User: The target is bacterial holo-[acyl-carrier-protein] synthase: MIFGIGVDLVKIPRIAAALGRFGERFKNKVFTPQEIAYCDGNSQSANNYALRFAAKEAFSKALGVGLRRHGIRWRDVEVVPTSLGRPEVRVSGRAAELCETAEIKGMFVSLTDEGDFGIAVVVLER

The starting nanobody, numbered sequentially along its chain, is: QVQLQESGGGLVQAGGSLRLSCAASGNVSRLRLLGWYRQAPGKERELVASIITNIRTNYADSVKGRFTISRDNAKNTVYLQMNSLKPEDTAVYYCAASRAFTLNPSANYEEEYDYWGQGTQVTVSS

In silico complex, binder last:
Amino acid sequence: MIFGIGVDLVKIPRIAAALGRFGERFKNKVFTPQEIAYCDGNSQSANNYALRFAAKEAFSKALGVGLRRHGIRWRDVEVVPTSLGRPEVRVSGRAAELCETAEIKGMFVSLTDEGDFGIAVVVLER
Amino acid sequence: QVQLQESGGGLVQAGGSLRLSCAASGNVSRLRLLGWYRQAPGKERELVASIITNIRTNYADSVKGRFTISRDNAKNTVYLQMNSLKPEDTAVYYCAASRAFTLNPSANYEEEYDYWGQGTQVTVSS
């Protein structure tokens, strides 16, 4: 049964600007070390960062809470690549606690980008 | 820092039973993904069973119906009840844990586990 769906649209240049203005402080606040390593190892670094930012927002929308409310940190929600090319969501901290409380049994994510925009969709199943 | 200590291994005749325990100590809050792996001589280490809080359990096909994973959150301990043991179950059994989890696909990759025990030998004689 679908518990919630979240969608987030992001302007890639906005994320690129934040990366340029705030550097490592922004990276370390929002992204896990594994996400940083993945994004920095890719020629489309800004696109990959933007998609992960959108995924974290989409996750919070799917759960029905804001990231800043209820103590969810940006890094509690991690996008993990798989060998099949489909991304997965990995949760820890407060995000994991809320999933446990809501009895979430499935977490799905899809990412795409075109031009200056990235989109993330998260579906949570109960 | 989390330390995992396995116990309960030993020598048992085929058809017998053993119960493995894995006690977690140190900073043990929020260990959410717990698993048992095994490695027979000359073989790759393989998943035996995993448990994500009270959300999901998973078993290798070779042990389904014979082995049961469970946890005691008050004692920070995970168990593996092994019944109807076969000589093919002979291996070093490792406990593993993480504070994070995925739910799609089945989260059974070694890379998801942050902490590993030293292993306990199980030997099943014919």

All structures and binding effects here are computed, not measured, and may be mistaken.

What does T102→S in the binder's CDR3 do?

Reply: It is predicted to be harmless, with no gain, so the starting sequence remains the working design. T102 rests against target V89 and R90, while serine only grazes these two, E88 and M107. Threonine's extra methyl group appears to contribute little.

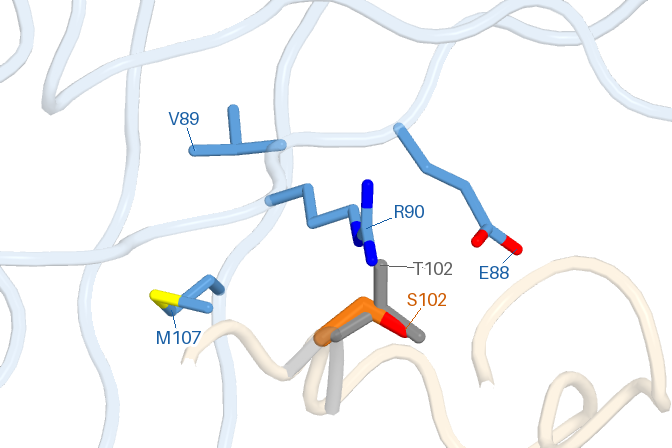
T102→S, with the old side chain in gray, the new one in orange, and target E88, V89, R90 and M107 in blue. These views use one predicted model apiece and draw its polar contacts as dashes; the text counts only contacts that most of the models share.

User: What about T102→H?

Reply: This design scores below the working design. Threonine's contacts with target V89 and R90 give way to an uncertain placement of the histidine. The ring may need more room than this site offers.

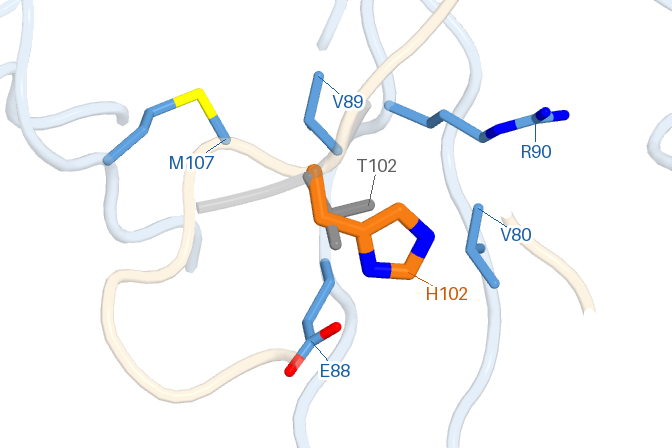
T102→H beside target V80, E88, V89, R90 and M107.

User: And removing the side chain, with T102→G?

Reply: Predicted binding is about the same, and threonine stays. Glycine only brushes target V89, R90 and M107, and R90 loses both its packing with binder A100 and its salt bridge with binder D114. Those contacts seem dispensable here, or their loss is offset in some way the model doesn't show.

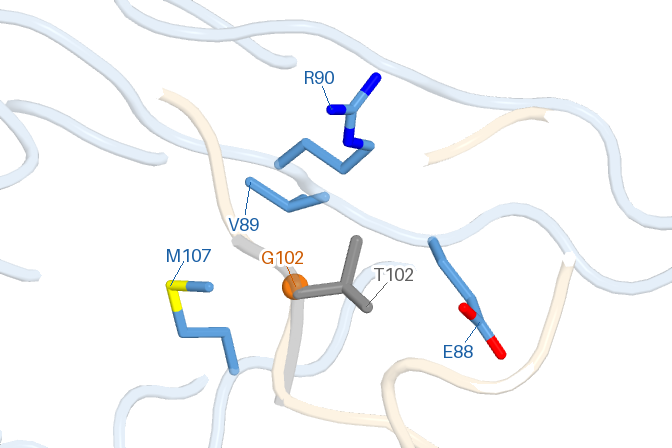
T102→G near target E88, V89, R90 and M107.

User: How does A100→I, also in CDR3, fare?

Reply: It is expected to reduce affinity sharply. Alanine lies against target R90 and S92, whereas isoleucine cannot be placed reliably. A methyl group can fit where a loop runs close to the target, and a bulky branched chain may push the two apart.

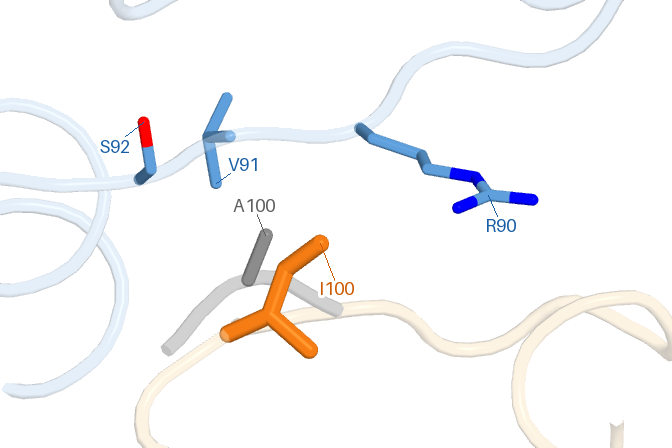
A100→I with target R90, V91 and S92.

User: What happens with T102→L?

Reply: Predicted binding is much weaker. No dependable arrangement replaces threonine's packing on target V89 and R90. With serine and glycine tolerated, and histidine and leucine penalized, size is the likely constraint at binder position 102.

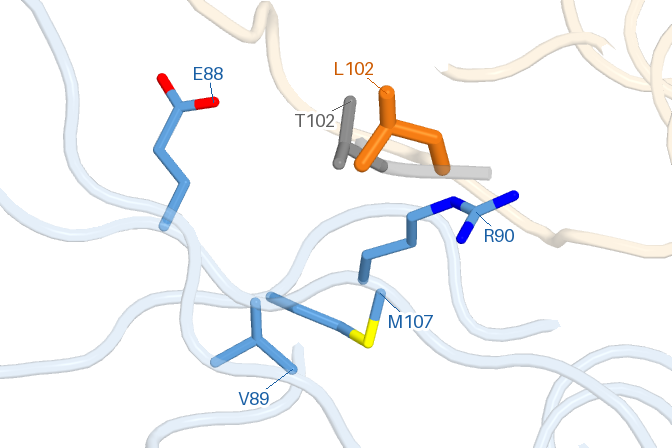
T102→L next to target E88, V89, R90 and M107.

User: And the next residue along, L103→H?

Reply: That replacement is predicted to destabilize the complex severely. Leucine lies across target I104, K105, G106 and M107, while histidine's position is unresolved. This stretch plausibly suits a nonpolar aliphatic chain better than a flat, polar ring.

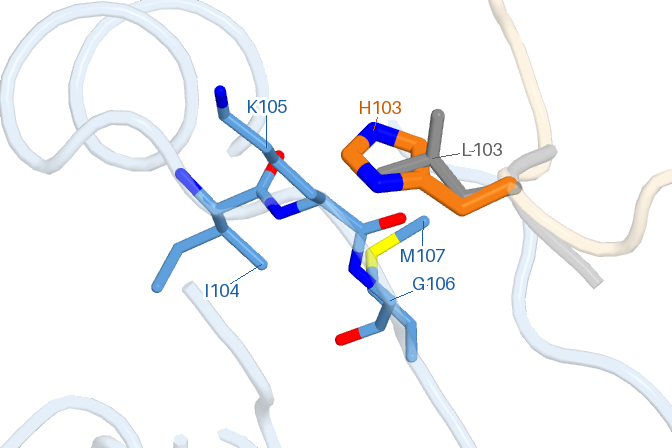
L103→H against target I104, K105, G106 and M107.

User: What does F101→L in CDR3 do?

Reply: It is expected to enhance affinity, and this becomes the working design. Leucine keeps the backbone-to-backbone hydrogen bond and the packing with target V91, but gives up phenylalanine's contacts with A96 and M107.

Elsewhere, binder P105 now meets target F108, and binder Y109 meets target L84 and E88. Binder R32 loses its salt bridge to target E97, and binder T53 and I55 come away from target E100. The binder seems to settle differently, and these mixed changes don't single out a cause for the gain.

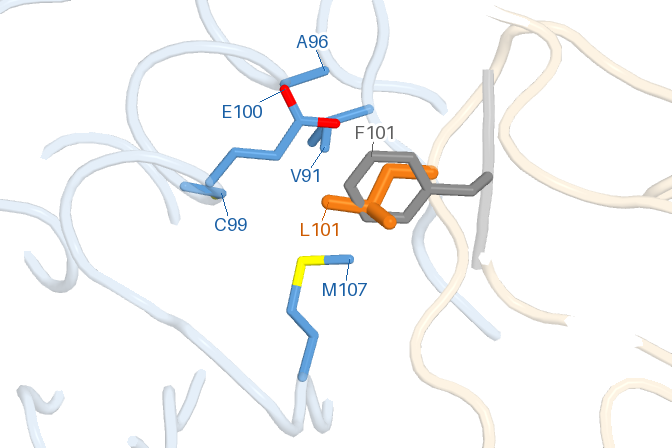
F101→L among target V91, A96, C99, E100 and M107.

User: With L101 in place, what does A100→I do?

Reply: The design scores far below the working design. Alanine still touches target R90 in this background, and isoleucine again has no reliable placement. The repeated penalty suggests that space is tight whether its neighbor is phenylalanine or leucine.

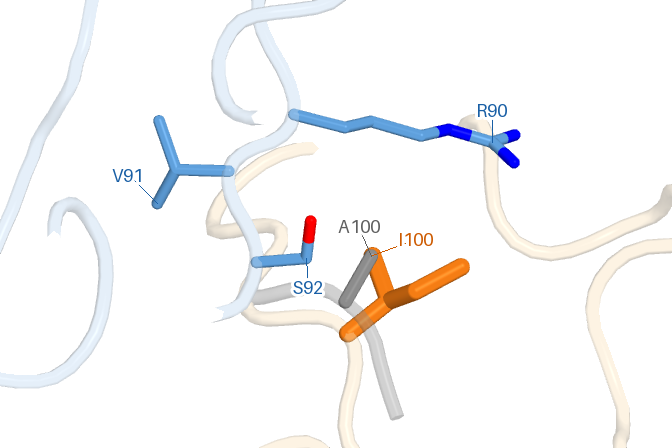
A100→I alongside target R90, V91 and S92.

User: How about A100→I/L101→Y/L103→V?

Reply: Together they are predicted to be very harmful. In the working design, these binder positions contact target R90, V91 and the I104 to M107 stretch, respectively, but none of the new residues can be located with confidence. A100→I could account for the loss, given its effect alone, so this says little about the other two.

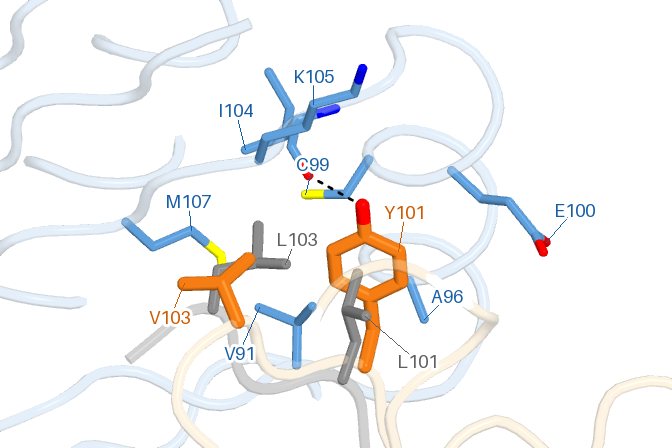
L101→Y/L103→V with target V91, A96, E100, I104, K105 and M107.

User: What about R32→K/R56→Y/Y109→F, one in each CDR?

Reply: Predicted binding is far weaker. Before the change, binder R32 packs against target A96 and E100 and forms a salt bridge with E100. Binder R56 hydrogen-bonds to the backbone of target K105, and binder Y109 touches target T82, L84 and E88. The new contacts are uncertain. Losing the arginines' hydrogen-bonding groups may matter, but no single replacement can be blamed.

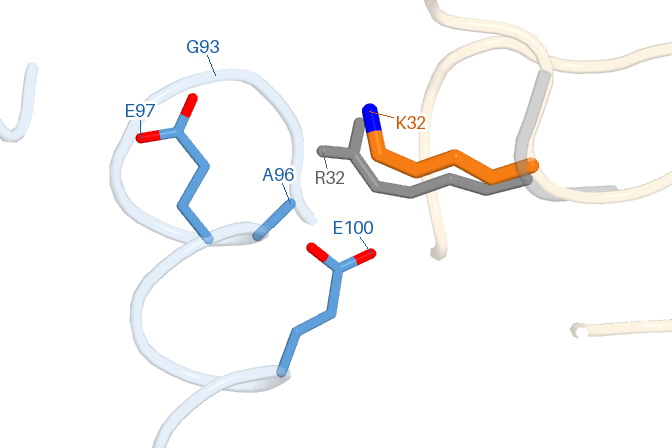
R32→K, laid onto the earlier design's pose, near target G93, A96, E97 and E100.

User: And R32→H alone, in CDR1?

Reply: It is expected to reduce affinity greatly. Arginine reaches target A96 and E100 on a helix, and histidine has no clear position there. Being shorter and mostly uncharged at neutral pH, it probably cannot sustain the salt bridge to E100.

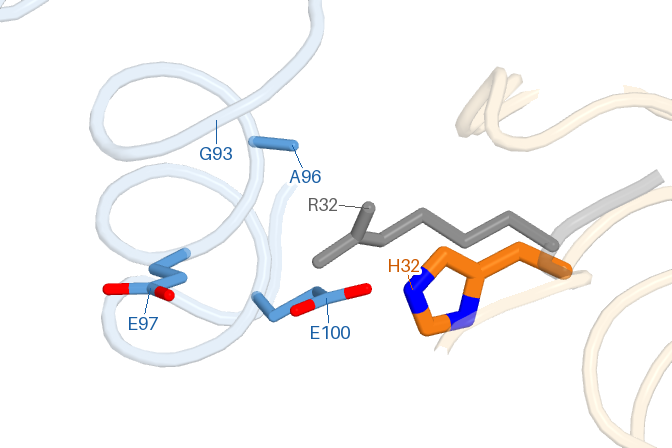
R32→H, superposed on the earlier design's pose, with target G93, A96, E97 and E100.

User: What comes of I55→E/L101→N/Y109→N?

Reply: The combination is predicted to destabilize the complex substantially. Binder I55 in CDR2 had rested on target K105, L101 on target V91, and Y109 on target T82, L84 and E88. The model gives no trustworthy contacts for their replacements. All three trade nonpolar surface for polar or charged groups, a plausible cost, though their shares can't be separated.

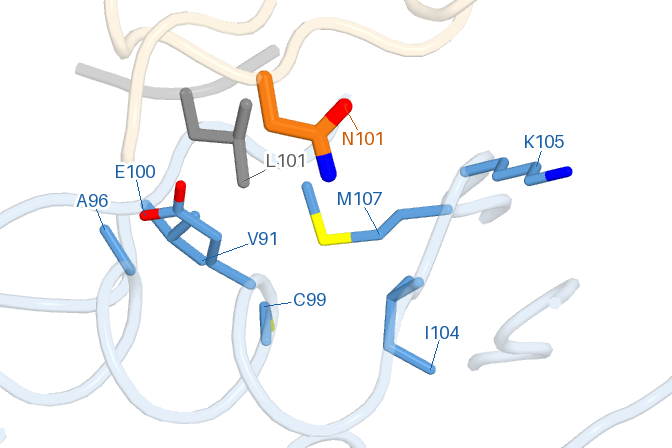
L101→N amid target V91, A96, E100, I104, K105 and M107.

User: What does L103→V do by itself?

Reply: It scores below the working design, so leucine stays. Valine retains target K105, G106 and M107 but no longer reaches I104. Binder N104 gains a hydrogen bond to the backbone of target M107, while binder Y109 loses target E88. Taken with the histidine result, this suggests that position 103 needs both nonpolar character and leucine's reach.

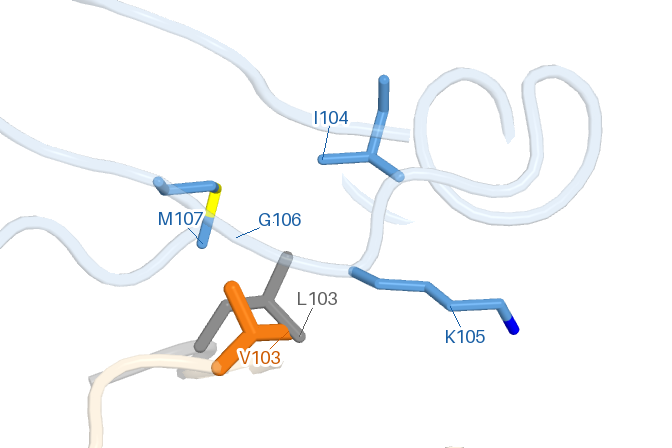
L103→V beside target I104, K105, G106 and M107.

User: And L101→Y/N104→G/Y109→Q?

Reply: This set is predicted to stabilize the complex, and all three replacements enter the working design. Y101 keeps the backbone hydrogen bond and packing with target V91 and also reaches M107. G104 only skims target E88, where asparagine had packed, and Q109 has no lasting contact in place of tyrosine's with target T82, L84 and E88.

Binder R32 regains its salt bridge to target E97, and binder T53 and T102 again touch target E100 and V89, respectively. Packing is lost between binder R32 and target E100, and between binder P105 and target F108. The tyrosine ring may fill its site well and glycine may relax the loop, but the gain belongs to the set as a whole.

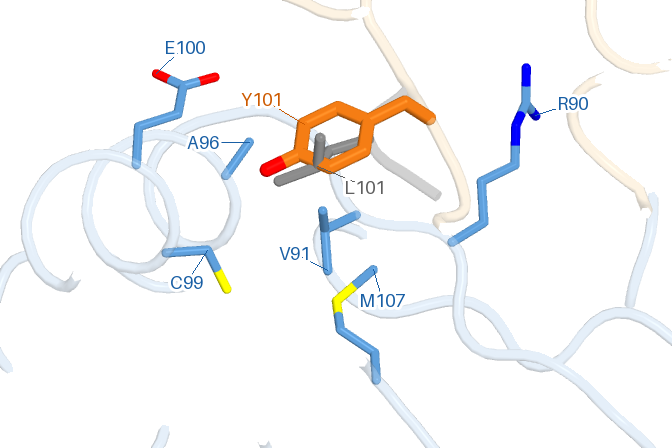
L101→Y with target R90, V91, A96, C99, E100 and M107.

User: What about T53→S in CDR2?

Reply: Predicted binding is stronger, and the working design takes the serine. Threonine only packed against target E100, while serine also hydrogen-bonds to it. In addition, binder R32 gains a hydrogen bond to the backbone of target G93, binder I55 meets target E100, and binder Y101 meets target A96. Dropping the methyl group may let the hydroxyl turn toward the carboxylate and the loops sit closer.

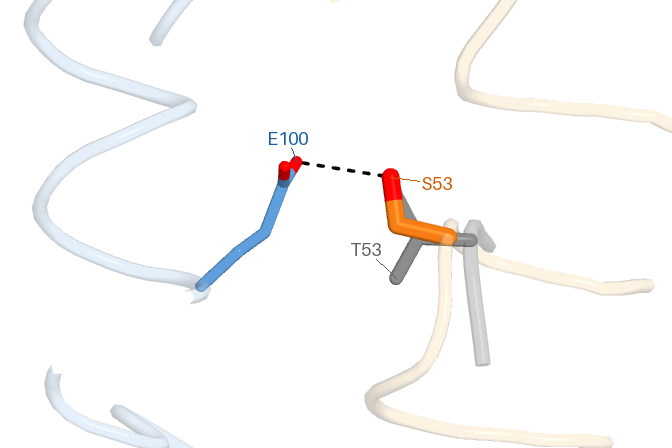
T53→S next to target E100.

User: Which design is best overall, and what does this target want from a binder?

Reply: The best carries T53→S/F101→Y/N104→G/Y109→Q relative to the start. It scores far above the starting design, and its interface is modelled with confidence.

Its sequence is: QVQLQESGGGLVQAGGSLRLSCAASGNVSRLRLLGWYRQAPGKERELVASIISNIRTNYADSVKGRFTISRDNAKNTVYLQMNSLKPEDTAVYYCAASRAYTLGPSANQEEEYDYWGQGTQVTVSS

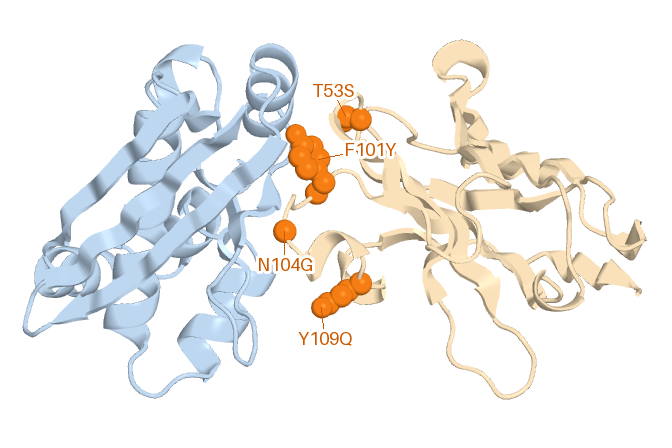
The final complex, with the target in pale blue, the binder in pale orange, and side chains that differ from the start as orange spheres.

The predictions favor a CDR3 that lies along the target's E88 to V91 strand, with binder residue 101 bonded backbone to backbone with V91. That position appears to suit a sizeable, largely nonpolar side chain. Leucine scores above phenylalanine, and the best design has tyrosine, which touches target V91, A96 and M107 and hydrogen-bonds to E100. Its neighbors are best kept small, with alanine at 100 and threonine, serine or glycine at 102. Leucine is favored at 103 to span target I104 to M107, while the side-chain contacts of binder 104 and 109 appear dispensable alongside Y101.

Polar contacts surround this core. Binder R30 and R32 pair with target E97, and binder R32 and the small hydroxyl side chain of S53 engage target E100. Binder I55 and R56 meet target K105, binder S106 hydrogen-bonds to target E88, and binder E112 pairs with target R90, though no single replacement tests those four.

The predictions argue against bulk at binder 100 or 102, a shorter or polar residue at 103, and histidine in place of R32. They also disfavor making 55, 101 and 109 all small and polar or charged at once.